# Fitting an antibody to a DUF1330 domain-containing protein

How does an antibody grip a surface where charged side chains and exposed backbone lie between small hydrophobic patches? Every polar group it buries gives up water and needs a replacement partner. That is the problem posed by this site, which spans strands, loops and a helix of a DUF1330 domain-containing protein from Pseudomonadota.

Target sequence: MSAFLIANVEVTNPEQYKQYQEFSSIAMKTHNVKVLVRGGETVTLEGNAPLRTVVMEFDTLEQAQAFHDSEEYRRARQAREGAANMTMYVVQGL

Starting antibody Fv: VH: QITLKESGPTLVKPTQTLTLTCTFSGFDLDDDMWTISWIRQPPGKALEWLASINFRDYKSNNPSLKSRLTVTKDTSKNQVVLTMTNMDPVDTATYYCARSDNDDGYYNAFEIWGQGTLVTVSS VL: DIQMTQSPSSLSTSVGDRVTITCRASQDINKRLAWYQQKPGKAPKLLIYAAKYLQSGVASRFSGSGSGTDFTFTISSLQPEDVATYFCQQLNGYPKTFGQGTKLEIK

Modelled complex:
């Protein structure tokens, strides 16, 4: 049984967003995060699909929340400020 | 600086097979998240997407031409190859390759294009 | 397939004029639309992605708007170097389809 951290992203400043990606990659490596989707090609079928989707897999909701709140990812979030509109949430898998 | 260049024959006879090569530089095929697409443009007409291949070897072909198209990659040579069978005079066009980045904020737009190569199909 | 209907097919206007070109998608493509400029004998150049964002190095007189099925491309003040054919392209699935193009000329 897994938990998923999902980000719906609209990048507004691609050059600054690259700086965020540098820090977020460090955080993901440090926490051994399994990335299932990272900006994959998206096809809208119904409704308003996000422009960019990221999906990360964790063992538990608590671990996903701890990653988001980790010191390493907080540095990434600071670098992201002003570069993207993002909705992030964690959902329990089956 | 990322660059792309198309190469191949400029004259092809009807029924022959066209093979075009897109050679690129300025990015690492093993480390980057890329897609290379082939697009053609008949003289004075609209652009038509033909096929794409990405860094994970996922391939997509235009369904109207699917049986005629093969796209492959050779990462050791920094090349993507398009093969199009059974050429006909209506296939006369300028052929382009283009790159999109799967990991940046440009949402798979065709950011970088080769200069194009005109392929004439005639007897 | 998603059809892209672009209008007008050609336009002749004066330096300094505002230029408006439209694209309509046959079905909802969200904001997954790009605009390209193509000068004679040259490859297309990306100007606008995700319907409204300018590519790096593109002049601020170019802009885009829209979502869903209706999209607009604008040149706020036409310059001599803007003489080109302009194409929209939908990126909401395969096949990746283009508009027929708008040929822009100066009177």

Numbering runs sequentially along each chain. Every binding verdict, like every structure, is computed rather than measured. Each mutant is made from, and compared with, the best design so far.

## Heavy-chain N to Q at position 102, light-chain R to H at position 32

Heavy-chain N102, in CDR-H3, grazes target R38, G39 and R52. Light-chain R32, in CDR-L1, lies against target T42 and L51 and hydrogen-bonds to the backbone of P50 and L51. Do these mutations affect binding at all?

Prediction: Not really, and neither is kept. Heavy-chain Q102 meets target G39 and bonds to R52 and the R38 backbone, while light-chain H32 retains only the L51 packing. A gain and a loss may cancel.

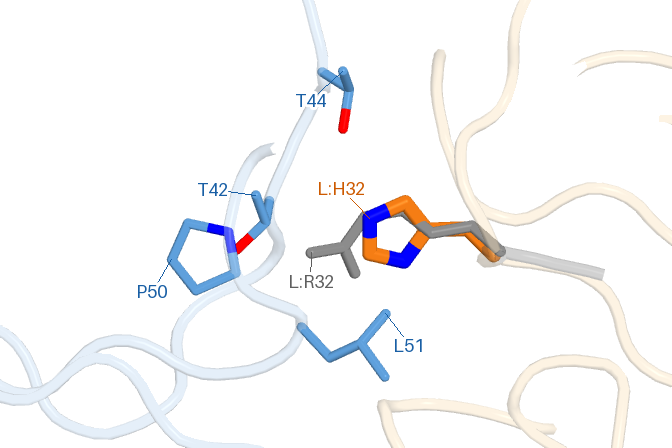
Light-chain R to H at position 32, with the old side chain gray, the new one orange, and target T42, T44, P50 and L51 blue. These views use one predicted model apiece and draw its polar contacts as dashes; only those that persist from model to model count as bonds in the text.

## Heavy-chain Y to R at position 106, light-chain Y to F at position 53

Heavy-chain Y106, in CDR-H3, rests on target P14. Light-chain Y53, in CDR-L2, contacts target E10 and T12, hydrogen-bonding to E10. Verdict on this pair?

Prediction: Detrimental. Heavy-chain R106 brings positive charge near target K18, and light-chain F53 lacks the hydroxyl for E10. Bonds to the target backbone at V11 and A49 also vanish. Either mutation could be responsible.

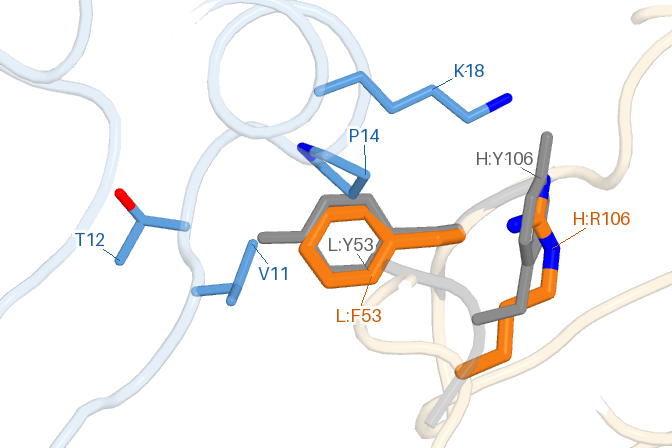
Heavy-chain Y to R at position 106 and light-chain Y to F at position 53 near target T12, P14 and K18, with the old binder overlaid on the new pose.

## Heavy-chain D to W at position 104, light-chain N to M at position 30

Heavy-chain D104, in CDR-H3, brushes target R52. Light-chain N30, in CDR-L1, hydrogen-bonds to the target's A49 backbone. Does this mutant enhance binding?

Prediction: No, it reduces binding. Heavy-chain W104 leans on target K18, and light-chain M30 on target T44 and N48, but hydrogen bonds to A49, L51 and Q21 are lost. The added packing apparently cannot repay them.

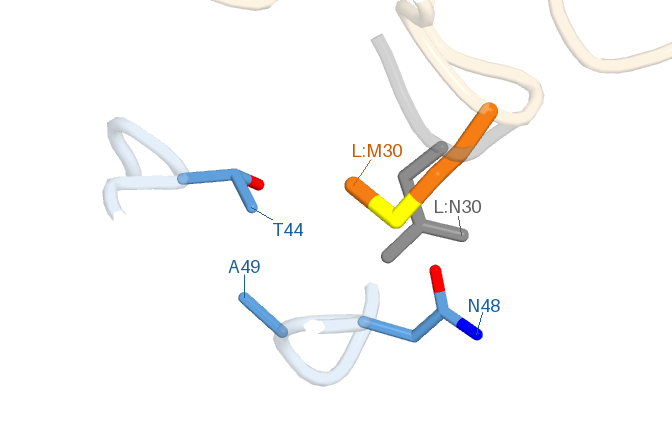
Light-chain N to M at position 30, beside target T44, N48 and A49.

## Light-chain Y to N at position 53 and G to N at position 93

Light-chain Y53 bonds to target E10 and touches T12, while light-chain G93, in CDR-L3, skims target V43. Would this mutant lose its grip?

Prediction: Yes, its grip would loosen greatly. No reliable bound arrangement emerges, so contacts cannot explain the loss or assign it to either mutation.

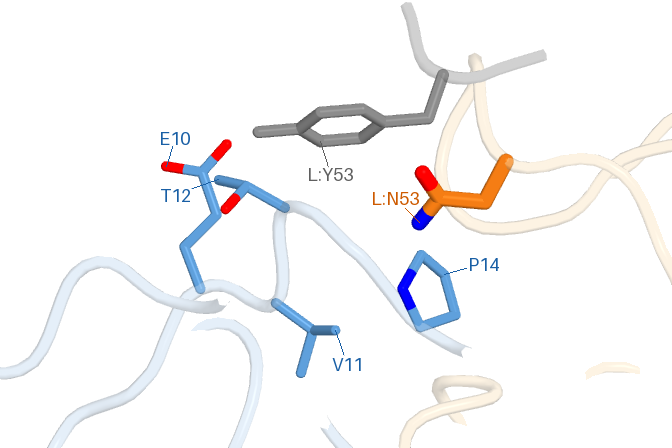
Light-chain Y to N at position 53, with target E10, V11, T12 and P14.

## Heavy-chain G to Y at position 105

Heavy-chain G105, in CDR-H3, scarcely reaches target V11 and P14. Could you say whether tyrosine improves affinity?

Prediction: No, affinity drops. The ring contacts target V11, P14, Y17, K18 and Q21, hydrogen-bonding to the last. However, the backbone of heavy-chain D103 loses its own bond to Q21, suggesting that so much bulk disturbs the binder's loop.

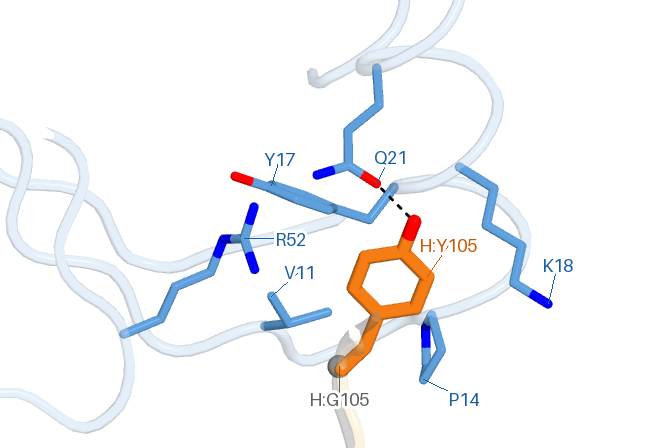
Heavy-chain G to Y at position 105, among target V11, P14, Y17, K18 and Q21.

## Heavy-chain Y to G at position 106, light-chain Y to F at position 94

Heavy-chain Y106 covers target P14. Light-chain Y94, in CDR-L3, lies against target E41 and hydrogen-bonds to it. Does trimming both do anything to binding?

Prediction: Yes, it weakens it. Heavy-chain G106 makes no lasting contact, and light-chain F94 touches target E41 without the bond. Light-chain N92 also loses its packing against target V43 and T44. New contacts elsewhere seem insufficient, and each mutation's share is unclear.

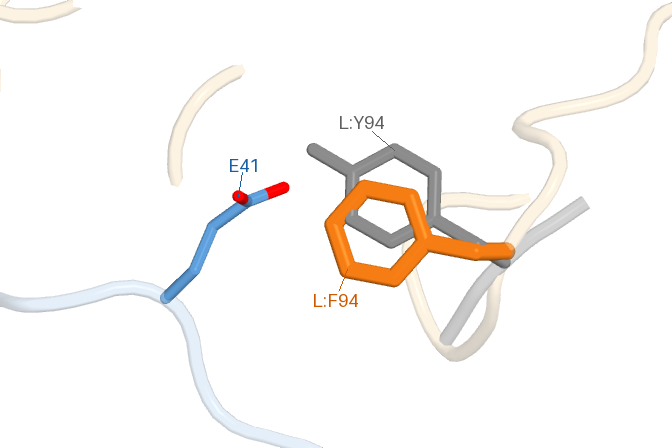
Light-chain Y to F at position 94, beside target E41.

## Heavy-chain N to Q at position 102

Heavy-chain N102 makes only glancing contact with target R38, G39 and R52. Verdict on glutamine alone?

Prediction: Beneficial, and this becomes the best design so far. Heavy-chain Q102 hydrogen-bonds to the target's R38 backbone, settles against G39, and bonds through its own backbone to R52. The extra methylene probably supplies the reach. This also implies that light-chain H32 cancels the benefit in the first mutant.

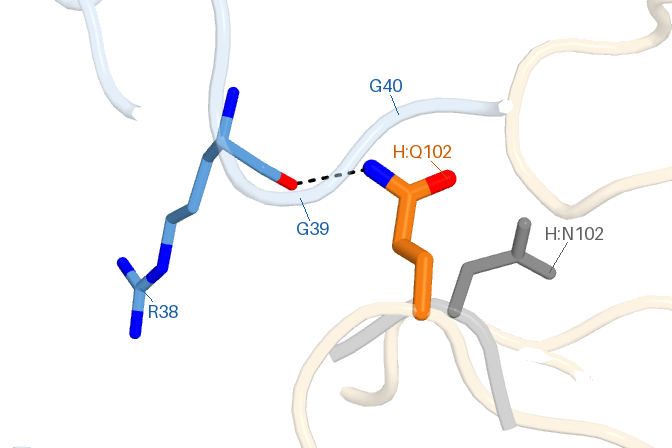
Heavy-chain N to Q at position 102, alongside target R38, G39 and G40.

## Light-chain N to V at position 30 and N to F at position 92

Light-chain N30 touches target T44 and bonds to the A49 backbone. Light-chain N92, in CDR-L3, contacts target V43 and T44, bonding to both backbone and side chain of T44. Does this mutant enhance binding?

Prediction: No, it sharply reduces binding. The mutant cannot be placed on the target with confidence. Neither new side chain can hydrogen-bond, which is a plausible cause.

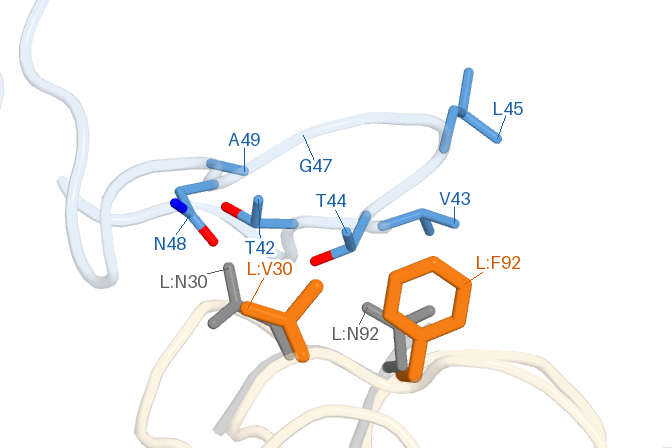
Light-chain N to V at position 30 and N to F at position 92, overlaid on the earlier design's pose near target V43, T44 and A49.

## Light-chain R to W at position 32 and Y to F at position 94

Light-chain R32 contacts target T42 and L51 and bonds to the P50 and L51 backbone. Light-chain Y94 rests against target E41. Would this mutant lose its grip?

Prediction: Yes, by a wide margin. Light-chain W32 preserves the packing and bonds to target T44, but forfeits the backbone bonds. Light-chain F94 has no stable contact. Arginine's hydrogen-bond donors may be hard to replace, though neither mutation is isolated.

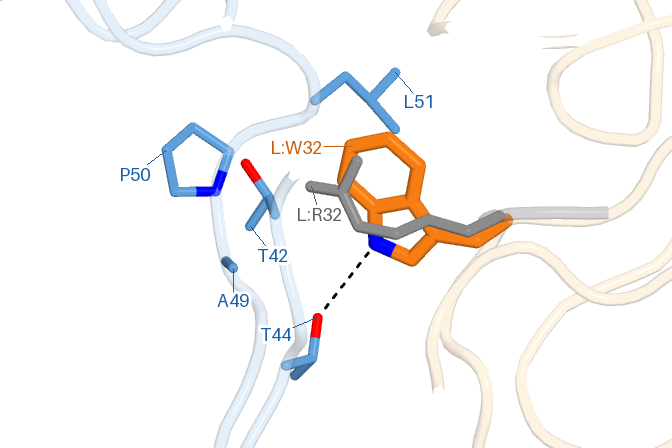
Light-chain R to W at position 32, with target T42, T44, P50 and L51.

## Heavy-chain G to P at position 105

Heavy-chain G105 only brushes target V11 and P14. Can you tell whether proline improves affinity?

Prediction: No, affinity is about steady, and the mutant is set aside. Proline nestles against target V11, P14 and K18, and nearby binder residues gain packing on target G40 and R52. The contacts do not explain why no benefit follows.

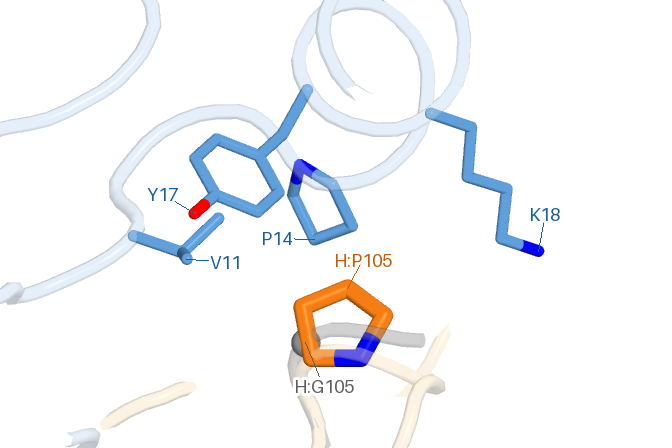
Heavy-chain G to P at position 105, near target V11, P14, Y17 and K18.

## Light-chain Y to L at position 53

Light-chain Y53 hydrogen-bonds to target E10. Does leucine change binding at all?

Prediction: Yes, it weakens it. Leucine merely grazes target V11. Every mutant lacking this tyrosine fares worse, suggesting that its reach and hydroxyl suit the target's carboxylate.

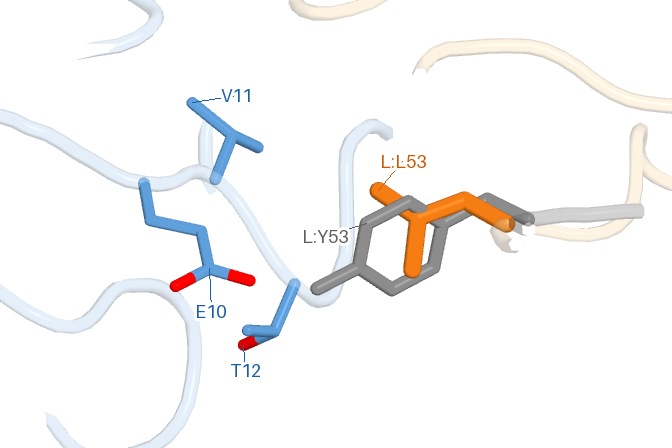
Light-chain Y to L at position 53, beside target E10, V11 and T12.

## Heavy-chain N to F at position 108, light-chain A to I at position 50

Heavy-chain N108, in CDR-H3, lightly touches target G39 and E41. Light-chain A50, in CDR-L2, just reaches target L51. Verdict on enlarging both?

Prediction: Strongly detrimental. Crowding at either position is conceivable, but there is no dependable model of the complex to show it.

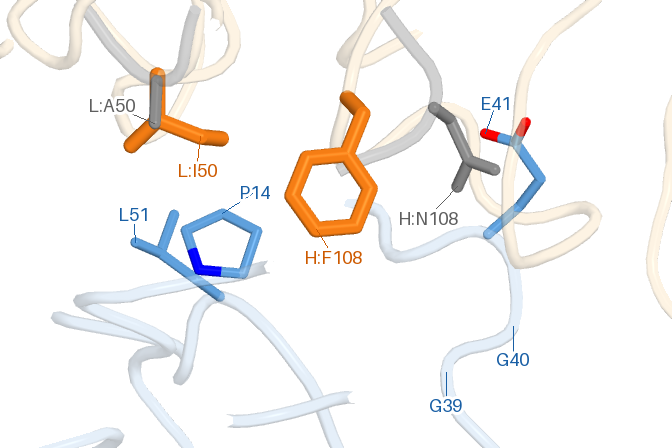
Heavy-chain N to F at position 108 and light-chain A to I at position 50, overlaid on the earlier design's pose near target G39, E41 and L51.

## Heavy-chain N to S at position 108

Heavy-chain N108 sits just within reach of target G39 and E41. Does the smaller serine enhance binding?

Prediction: No, it reduces binding. Only a faint contact with target E41 remains, a change too small to explain the result clearly.

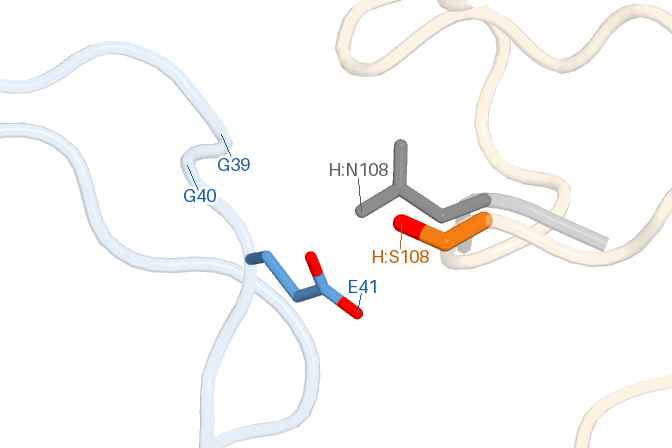
Heavy-chain N to S at position 108, with target G39, G40 and E41.

## Heavy-chain Y to K at position 107

Heavy-chain Y107, in CDR-H3, lies against target V11 and L51 and hydrogen-bonds to the V11 backbone. Would lysine loosen the binder's grip?

Prediction: Yes, severely. Lysine finds no steady partner, and heavy-chain Q102 loses its hold on target R38, G39 and R52. Although some contacts form elsewhere, the ring probably both covers hydrophobic surface and positions the rest of CDR-H3.

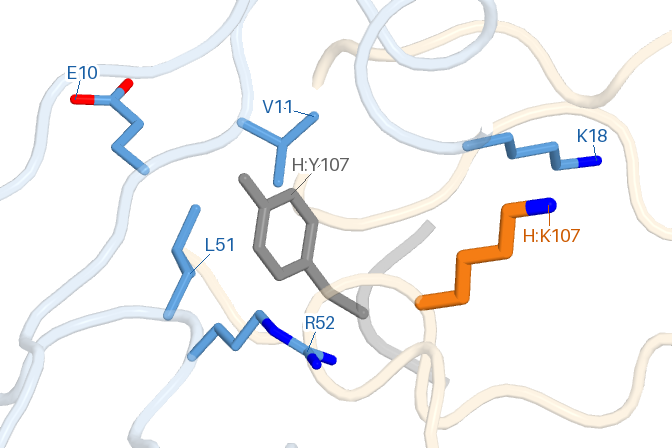
Heavy-chain Y to K at position 107, among target V11, L51 and R52.

## Heavy-chain Y to D at position 106, light-chain N to R at position 92

Heavy-chain Y106 rests on target P14, while light-chain N92 contacts target V43 and bonds to T44. Could you say whether these charged replacements improve affinity?

Prediction: No, affinity drops steeply. Heavy-chain D106 has no lasting contact. Light-chain R92 bonds to the target backbone at T44 and G47 but misses the T44 hydroxyl, and light-chain N30 loses its bond to target A49. These losses may outweigh a new salt bridge between heavy-chain D104 and target K18.

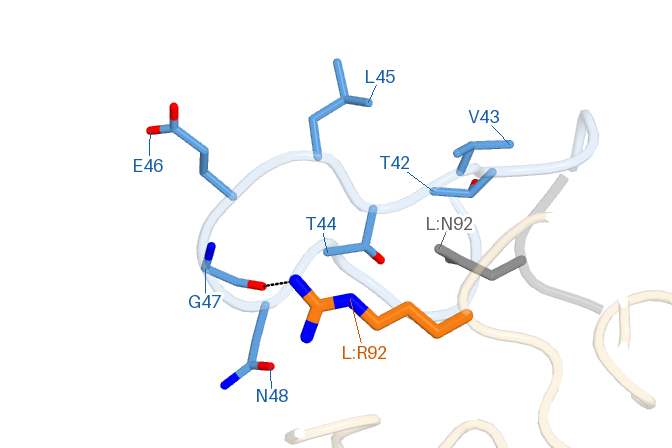
Light-chain N to R at position 92, beside target V43, T44 and G47.

## Heavy-chain G to P at position 105 and Y to T at position 106

Heavy-chain G105 skims target V11 and P14, and heavy-chain Y106 leans on P14. Does changing these neighbours together affect binding?

Prediction: Yes, it strengthens it, and both join heavy-chain Q102 in the best design so far. Proline fits against target V11 and P14, while threonine makes no stable contact. Heavy-chain N108 gains a bond to the target's G39 backbone, though heavy-chain D103 loses one to target Q21. Since proline alone is neutral, threonine appears to help in its company, perhaps by adjusting the loop's shape.

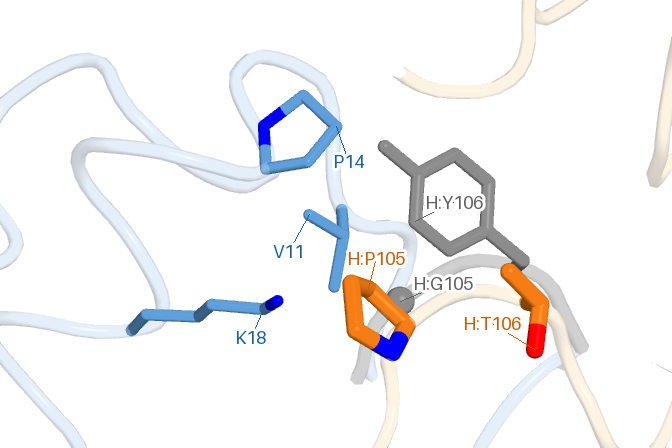
Heavy-chain G to P at position 105 and Y to T at position 106, near target V11, P14 and K18.

## Heavy-chain Q to W at position 102, light-chain K to R at position 96

Heavy-chain Q102 lies on target G39 and G40 and bonds to R52 and the R38 backbone. Light-chain K96, in CDR-L3, forms a salt bridge with target E41. Verdict on this pair?

Prediction: Beneficial, and both are kept. Heavy-chain W102 gives up the R38 bond but spreads across target G39, G40 and E41, its backbone still bonding to R52. Light-chain R96 maintains the salt bridge, and heavy-chain T35 gains a bond to target E41. Glycines leave backbone exposed, which may suit a flat ring, but either mutation could supply the gain.

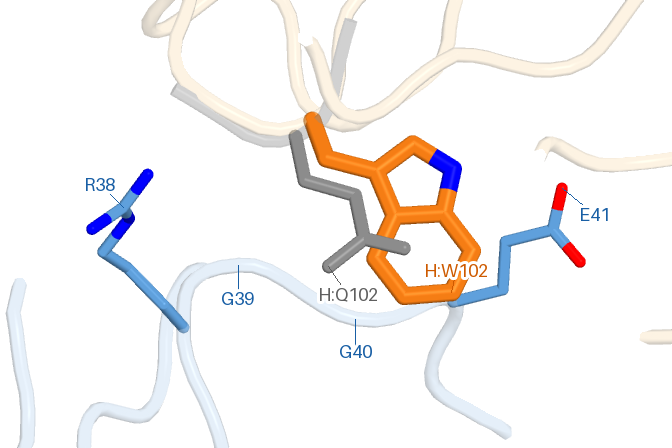
Heavy-chain Q to W at position 102, alongside target R38, G39, G40 and E41.

## The resulting design

The best design overall carries heavy-chain W102, P105 and T106 and light-chain R96. It is predicted to bind far better than the starting antibody, with a confidently modelled interface.

Final sequence: VH: QITLKESGPTLVKPTQTLTLTCTFSGFDLDDDMWTISWIRQPPGKALEWLASINFRDYKSNNPSLKSRLTVTKDTSKNQVVLTMTNMDPVDTATYYCARSDWDDPTYNAFEIWGQGTLVTVSS VL: DIQMTQSPSSLSTSVGDRVTITCRASQDINKRLAWYQQKPGKAPKLLIYAAKYLQSGVASRFSGSGSGTDFTFTISSLQPEDVATYFCQQLNGYPRTFGQGTKLEIK

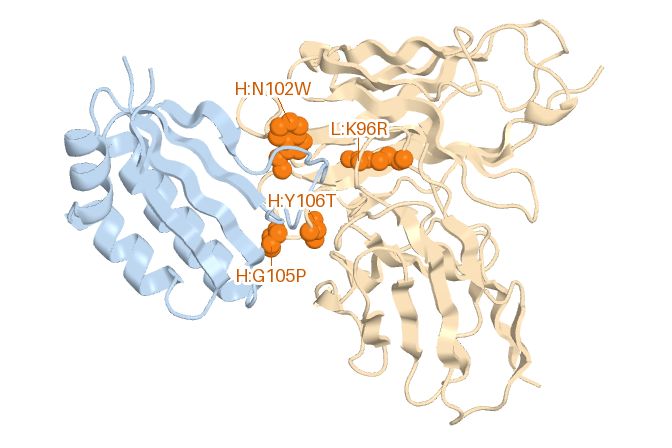
The whole final complex, with the target pale blue, the binder pale orange, and side chains that differ from the start as orange spheres.

## What this target wants

In the heavy chain, the predictions favor Y107 against target V11 and L51, and a side chain at position 102 long enough to reach the target's glycines: glutamine, or tryptophan paired with light-chain R96. They also favor heavy-chain P105 and T106 together, and keeping N108. Acidic heavy-chain D103, never varied, pairs with target R38 and R52.

In the light chain, they favor well-placed hydrogen-bond donors: N30 and R32 for the target backbone from A49 to L51, Y53 for target E10, and N92 for target T44. Light-chain Y94 and a positive charge at position 96 meet target E41.

The predictions discourage trading these polar groups for hydrophobic ones, putting tyrosine at heavy-chain position 105 or lysine at 107, and enlarging heavy-chain N108 and light-chain A50 together. Extra contact alone does not ensure better predicted binding, especially when it costs existing hydrogen bonds.